# Mutating an antibody Fv against an antiterminator Q protein

The starting design is an antibody Fv that sits on a mostly helical face of an antiterminator Q family protein from *Cardiobacterium*.

Starting design: VH: EVQLVESGGGLVQPGGSLRLSCAASGFSLSNLDAHWVRQAPGKGLEWVASIFKRLFLDSYADSVKGRFTISADTSKNTAYLQMNSLRAEDTAVYYCARVRWVEDPTEPGRYNTKDYWGQGTLVTVSS VL: DIQMTQSPSSLSASVGDRVTITCRASQSIRNSLAWYQQKPGKAPKLLIYSASTLESGVPSRFSGSRSGTDFTLTISSLQPEDFATYYCQQDFTFLVTFGQGTKVEIK

Target: MSDYLDIENLLLRYGRWVRSGDGRVGYPRCAAFAAAIPAVIPDDAVADMADSEGERVGRAMQALKSVNGEAHKALVVRFVYGVTDDTTAGRQFGMGSRGKVWRLRQQGYHWLSGYFCAAEIS

This is the structural model for those sequences.
Amino acid sequence: MSDYLDIENLLLRYGRWVRSGDGRVGYPRCAAFAAAIPAVIPDDAVADMADSEGERVGRAMQALKSVNGEAHKALVVRFVYGVTDDTTAGRQFGMGSRGKVWRLRQQGYHWLSGYFCAAEIS
Amino acid sequence: EVQLVESGGGLVQPGGSLRLSCAASGFSLSNLDAHWVRQAPGKGLEWVASIFKRLFLDSYADSVKGRFTISADTSKNTAYLQMNSLRAEDTAVYYCARVRWVEDPTEPGRYNTKDYWGQGTLVTVSS
Amino acid sequence: DIQMTQSPSSLSASVGDRVTITCRASQSIRNSLAWYQQKPGKAPKLLIYSASTLESGVPSRFSGSRSGTDFTLTISSLQPEDFATYYCQQDFTFLVTFGQGTKVEIK
């Protein structure tokens, strides 16, 4: 579980980078609204990602999609769409039970960890 | 100023092909995410396809799956819709629309909304 | 697929009337619903996103609300420029669905 903290943080930053556009990730939020938000990390609390790093992660995600589309989908739903409730993710995005969503996400973490390790060696 | 300009519409026979373009300006971004939405004469809006370039993700309505292909060229800041095996029911004004990701302040989740639309390009499929 | 059932299909109202348009989702979409206005011969214009958040530059007479899977667009005091067709749209899944539209005619 803690073995994937670096991948989870990377994917949070990637999700912010994917969603960023014409500067639309704005700051019209007041402190009172921030205090009321559930345990979803707001984009303004997530560190920036340079375009070169975002493109590197994007290529890894594309490679994951080509070999395990369901795991790719589980990561996109969690980190880009921000749906952290696995029951909701499974039902709304057609991924099955909350347990299956969790397993698909672990497969994605494991595969990405191996992908980045292989890239460093070569 | 944000602008979206569609082009490539015209008259084509059934079974023919057309390629629509959506050129973006006023935001010099390499990450063009877009939707294509069409409207048949006198009818409502129908989503056709979406591309999320940075995600390498595209999706299609069932009515066009297998016949239409959405793509984007980040160097030209342009999205495309390749339309093959055209049918009379594909006759419509085709709009492109820019994606804006928005947060829900009260519930977990992010949504992609269509904050800017082009003026549309007419496709007529007729013998 | 998520079906969006919009009602009424058309209505006529006088300037100053309160107008209510309803959109029902076939399953939960949380707050992933937008409202668009389209005038004849023009592209649609975003009014409301996330069910109830007003887009910048849209008059405050427009408002949106949600009760479960029922979503409502309200125009508190109809103006002559509000003659248009209104569409709801969901995008909670990878598929996008519009309601069939509601044509608002000014008497």

Numbering is sequential along each chain, and binder residues are marked heavy or light. CDR-H1 lies by target S20 to D22, CDR-H2 spans target W17 and Q62, CDR-H3 covers target R19 and Y81, and the light chain reaches target Q92 and F93. All structures and changes in binding here are computed, not measured.

## Heavy R54I and T106L

Heavy R54, in CDR-H2, salt-bridges target D51 and contacts target Y14, W17, V18 and S20. Heavy T106 has no lasting contact. How do these mutations affect recognition?

Predicted recognition suffers greatly, so the starting design remains the incumbent, the best so far. The variant cannot be placed reliably, but losing arginine's charge and hydrogen bonds is a plausible cause.

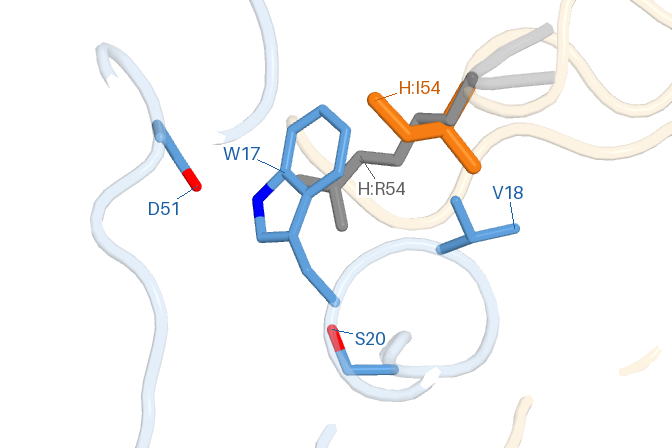
Heavy R54I overlaid on the earlier pose, with the old side chain gray, the new orange, and target W17, V18, S20 and D51 blue. Throughout, dashed lines are the polar contacts of just the one model drawn; the text goes by what most predictions agree on, which may be fewer bonds.

## Heavy L55A and P108G

Heavy L55 rests against target V18 and V80, and heavy P108, in CDR-H3, against target V40. Which way does affinity shift?

Upward, by prediction, and both mutations are kept. Heavy A55 makes a backbone hydrogen bond to target H72, while heavy G108 only grazes target V40. Smaller residues may let the loops settle better.

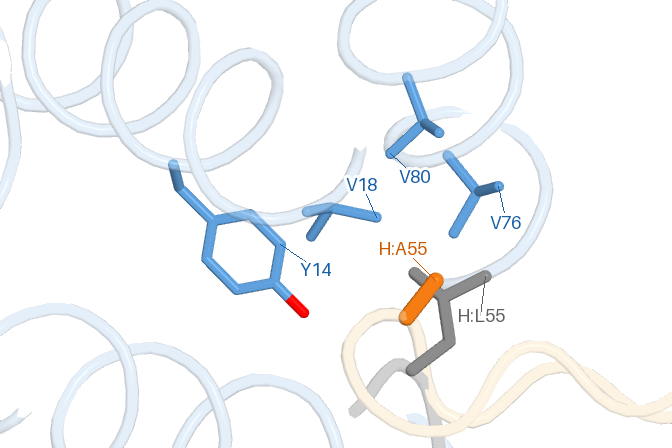
Heavy L55A with target Y14, V18, V76 and V80.

## Heavy R54G and P105K

Heavy R54 still engages target W17, V18 and D51, while heavy P105 has no steady partner. How do these mutations rate?

Very harmful, most likely. Heavy G54 keeps only the backbone hydrogen bond to target Y14, and heavy K105 finds no partner, suggesting that the arginine side chain matters.

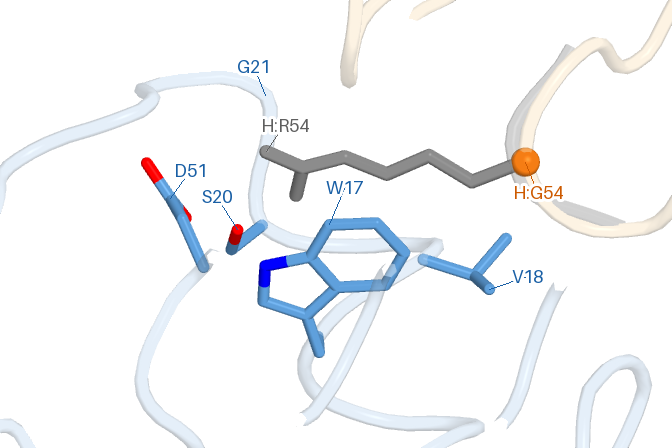
Heavy R54G with target W17, V18 and D51.

## Heavy R54S and F56M

Heavy R54 pairs with target D51. Heavy F56 lies against target G58 and Q62, its backbone bonded to target K65. Would ordering this design give a better binder?

No, a far worse one is predicted. The pose shifts, heavy S54 disengages, and heavy M56 meets target M61 and Q62 without the backbone bond. Either loss could be responsible.

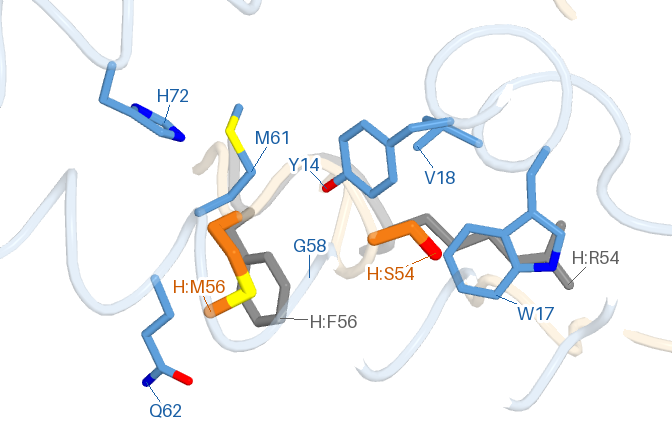
Heavy F56M and R54S with target W17, G58, M61 and Q62.

## Heavy D58E and R110Y

Heavy D58, in CDR-H2, salt-bridges target K65. Heavy R110, in CDR-H3, pairs with target D43 and touches target Y81 and R19. Is this variant poorer than the incumbent?

No, it is predicted to bind better, and both mutations are kept. In a shifted pose, heavy E58 retains its bridge and heavy Y110 nestles against target R19, F33, Y81 and G82. Removing a positive charge beside target R19 may help, though neither mutation is tested alone.

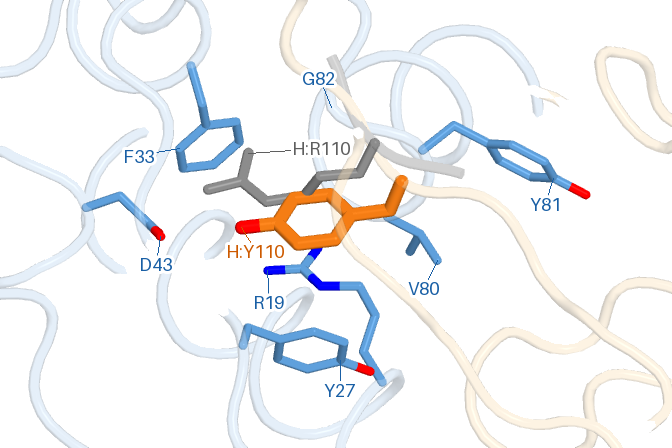
Heavy R110Y with target R19, F33, D43 and Y81.

## Heavy A55V and D115Y

The heavy A55 backbone bonds to target H72, and heavy D115, in CDR-H3, salt-bridges target R24. Before this goes on the order sheet, does it hurt binding?

Yes, predicted binding suffers. Heavy V55 keeps the bond and adds contact with target Y14 and V18, but heavy Y115 has no partner. The lost bridge or valine's extra bulk may explain it.

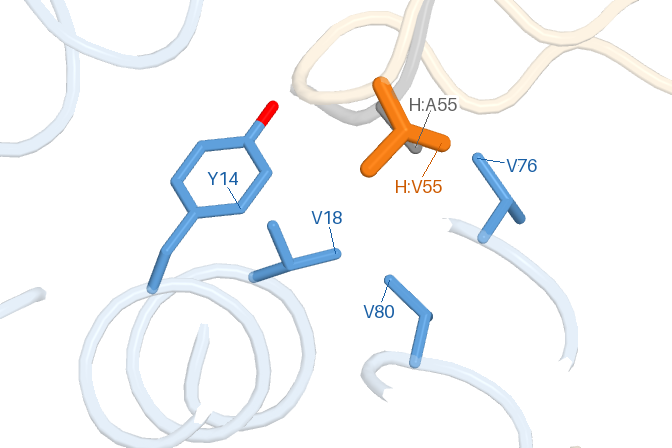
Heavy A55V with target Y14, V18, V76 and V80.

## Heavy Y110L and light F92Y

Heavy Y110 sits by target R19 and Y81, and light F92, in CDR-L3, by target Q92. What happens to recognition?

Predicted recognition looks essentially the same, so the incumbent stays. Both replacements keep those partners, including the backbone bond to target Y81. An aromatic ring seems optional at heavy 110.

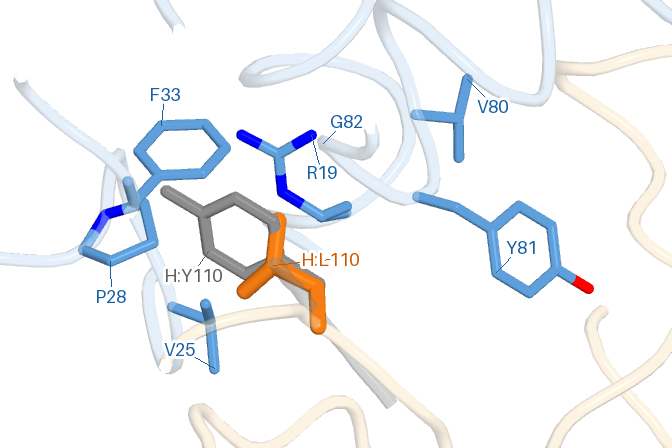
Heavy Y110L with target R19, P28, F33 and Y81.

## Heavy R54Y and Y110W

Heavy R54 bridges to target D51, while heavy Y110 touches target R19, F33, Y81 and G82. In which direction does affinity move?

Downward; computed affinity drops. Heavy Y54 loses the bridge but still leans on target W17, perhaps softening the loss. Heavy W110 gives up target F33 and G82, so both may contribute.

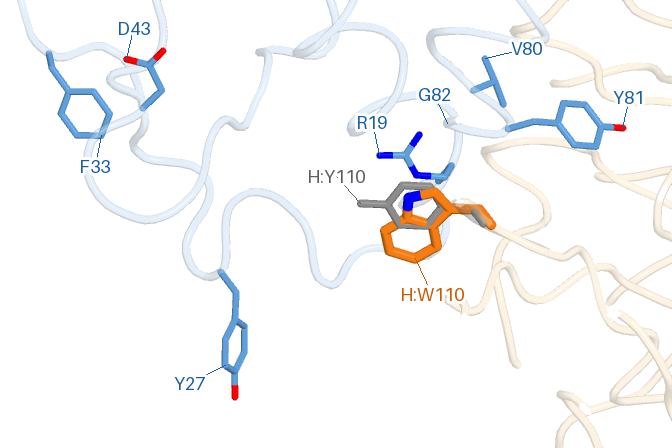
Heavy Y110W with target R19, F33, Y81 and G82.

## Heavy G109N and light D91S

Heavy G109, in CDR-H3, brushes target F33, Y81 and G82. Light D91, in CDR-L3, has no regular contact. How would you rate this pair?

Beneficial, by prediction, and both are kept. Heavy N109 only skims the target and light S91 stays unengaged, so direct contacts do not explain the gain. The effect may be indirect: light Q27 and S28 gain hydrogen bonds to target Q92, while light F92 trades its own for contact with target V83.

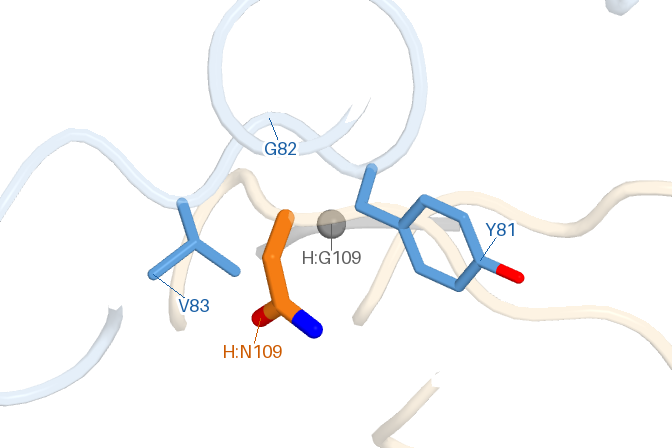
Heavy G109N with target Y81, G82 and V83.

## Heavy F56L and light T93I

Heavy F56 covers target G58 and Q62, and light T93 touches target Q92 and F93. Would ordering these improve on the incumbent?

No, modelled binding is far worse. Heavy L56 keeps its neighbours but, like methionine earlier, loses the backbone bond to target K65. The flat ring may fit this helix better, although light I93 also moves, onto target V77 and V83.

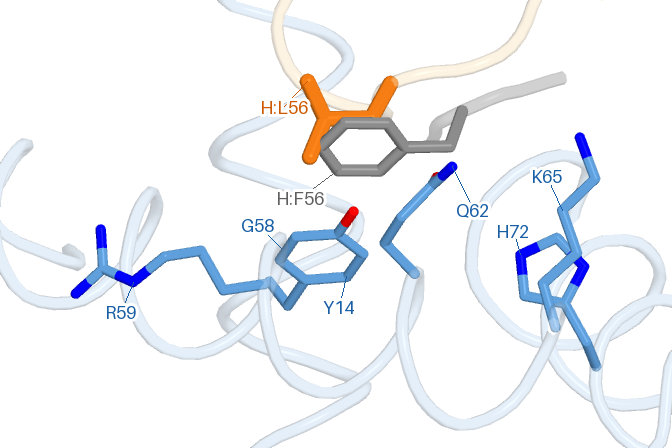
Heavy F56L with target G58, Q62 and K65.

## Heavy S28D and L57V

Heavy S28, in CDR-H1, grazes target D22, and heavy L57, in CDR-H2, rests on target Y81. Is this design a poorer binder?

No, it is predicted to be equivalent, and the incumbent stays. Heavy D28 remains peripheral, while heavy V57 switches to target V76, apparently an even hydrophobic trade.

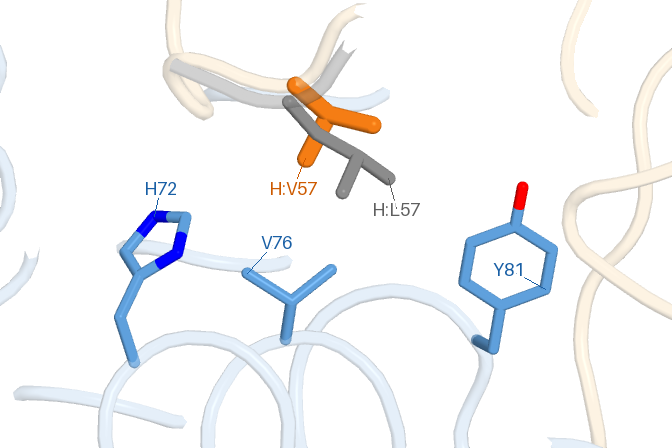
Heavy L57V with target H72, V76 and Y81.

## Heavy L57W and T113S

Heavy L57 touches target Y81, while heavy T113, in CDR-H3, has no stable contact. Before I order this, does binding suffer?

No, the prediction is essentially neutral, and neither mutation is kept. Heavy W57 meets target K73, and heavy S113 stays free. Heavy 57 seems to have room for varied sizes.

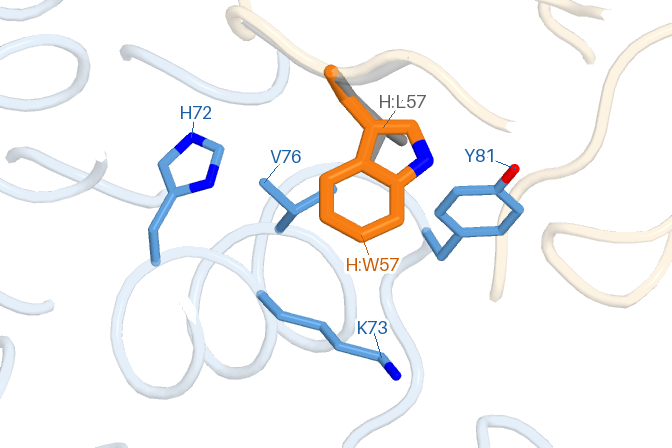
Heavy L57W with target K73, V76 and Y81.

## Heavy R98Q and light F94Q

Heavy R98, in CDR-H3, has no steady contact in the incumbent. Light F94 sits among target K73, V77, Y81 and F93. What is the effect on recognition?

Predicted recognition suffers severely, and no reliable pose emerges. Polar glutamine probably suits that largely hydrophobic patch poorly, though heavy R98 may also support its own loop.

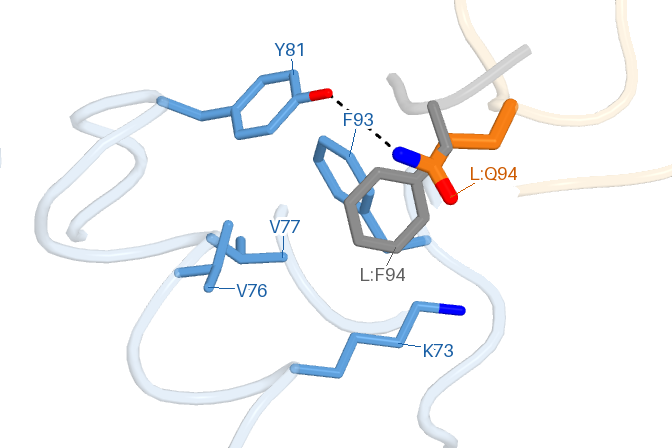
Light F94Q with target K73, V77, Y81 and F93.

## Heavy W101M and Y110W

Heavy W101, in CDR-H3, covers target R19, V80 and Y81, and heavy Y110 meets target R19, Y81 and G82. Does affinity rise or fall?

It is expected to fall. Heavy M101 retains only target R19, while heavy W110 swaps target G82 for D43. Lost aromatic surface is a plausible cause, but heavy Y110W may share the blame.

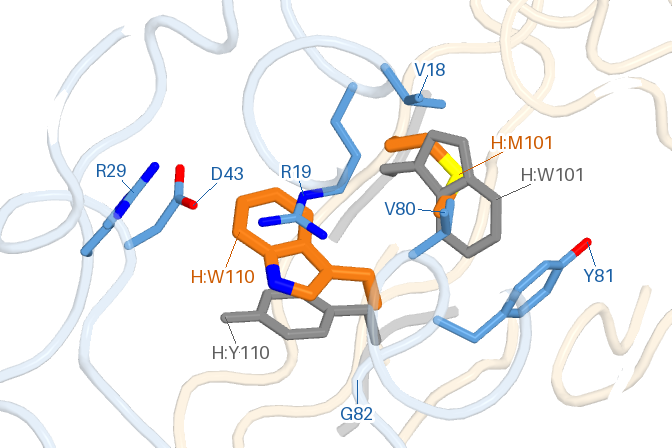
Heavy Y110W and W101M with target R19, D43, V80 and Y81.

## Heavy S30L and R98G

Heavy S30, in CDR-H1, hydrogen-bonds to the backbone of target G21 and D22, while heavy R98 has no lasting partner. How does this design rate?

Very harmful, by prediction. The pose shifts, neither new residue engages, and the light chain loses hydrogen bonds to target Q92. Leucine lacks serine's hydroxyl, and glycine may loosen CDR-H3.

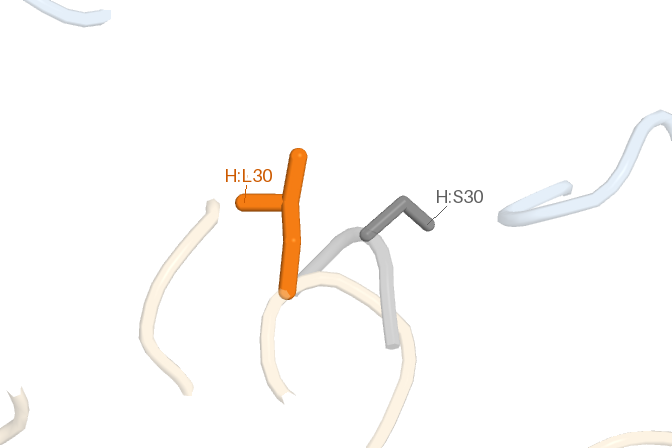
Heavy S30L, with the old binder overlaid on the new pose and no target residue near enough to draw.

## The best design

The final incumbent carries heavy L55A, D58E, P108G, G109N and R110Y, plus light D91S. It is predicted to bind far better than the start, with a confidently modelled interface.

Final design: VH: EVQLVESGGGLVQPGGSLRLSCAASGFSLSNLDAHWVRQAPGKGLEWVASIFKRAFLESYADSVKGRFTISADTSKNTAYLQMNSLRAEDTAVYYCARVRWVEDPTEGNYYNTKDYWGQGTLVTVSS VL: DIQMTQSPSSLSASVGDRVTITCRASQSIRNSLAWYQQKPGKAPKLLIYSASTLESGVPSRFSGSRSGTDFTLTISSLQPEDFATYYCQQSFTFLVTFGQGTKVEIK

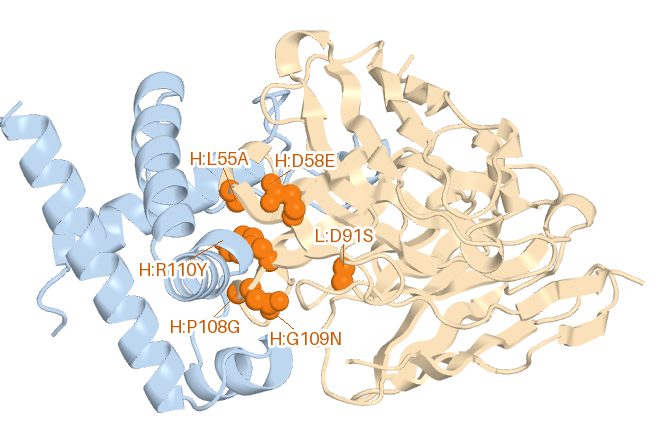
The final complex, with the target pale blue, the binder pale orange and the mutated side chains as orange spheres.

## What this target wants

The mutations come in pairs, so preferences at single positions are inferences. In CDR-H2, the predictions favor arginine at heavy 54 to reach target D51, a small residue at heavy 55, phenylalanine at heavy 56, and an acid at heavy 58 facing target K65. Heavy 57 tolerates several hydrophobic sizes.

Around target R19 and Y81, they favor tryptophan at heavy 101 and uncharged tyrosine or leucine at heavy 110, with phenylalanine at light 94 covering the adjoining patch. The hydroxyl of heavy S30 and light-chain hydrogen bonds to target Q92 secure the edges.

They disfavor replacing heavy R54, stripping the rings from heavy F56, heavy W101 or light F94, and placing tryptophan at heavy 110. Heavy S30, R98 and D115 are also safest left alone, since every design that changes one is predicted to bind worse.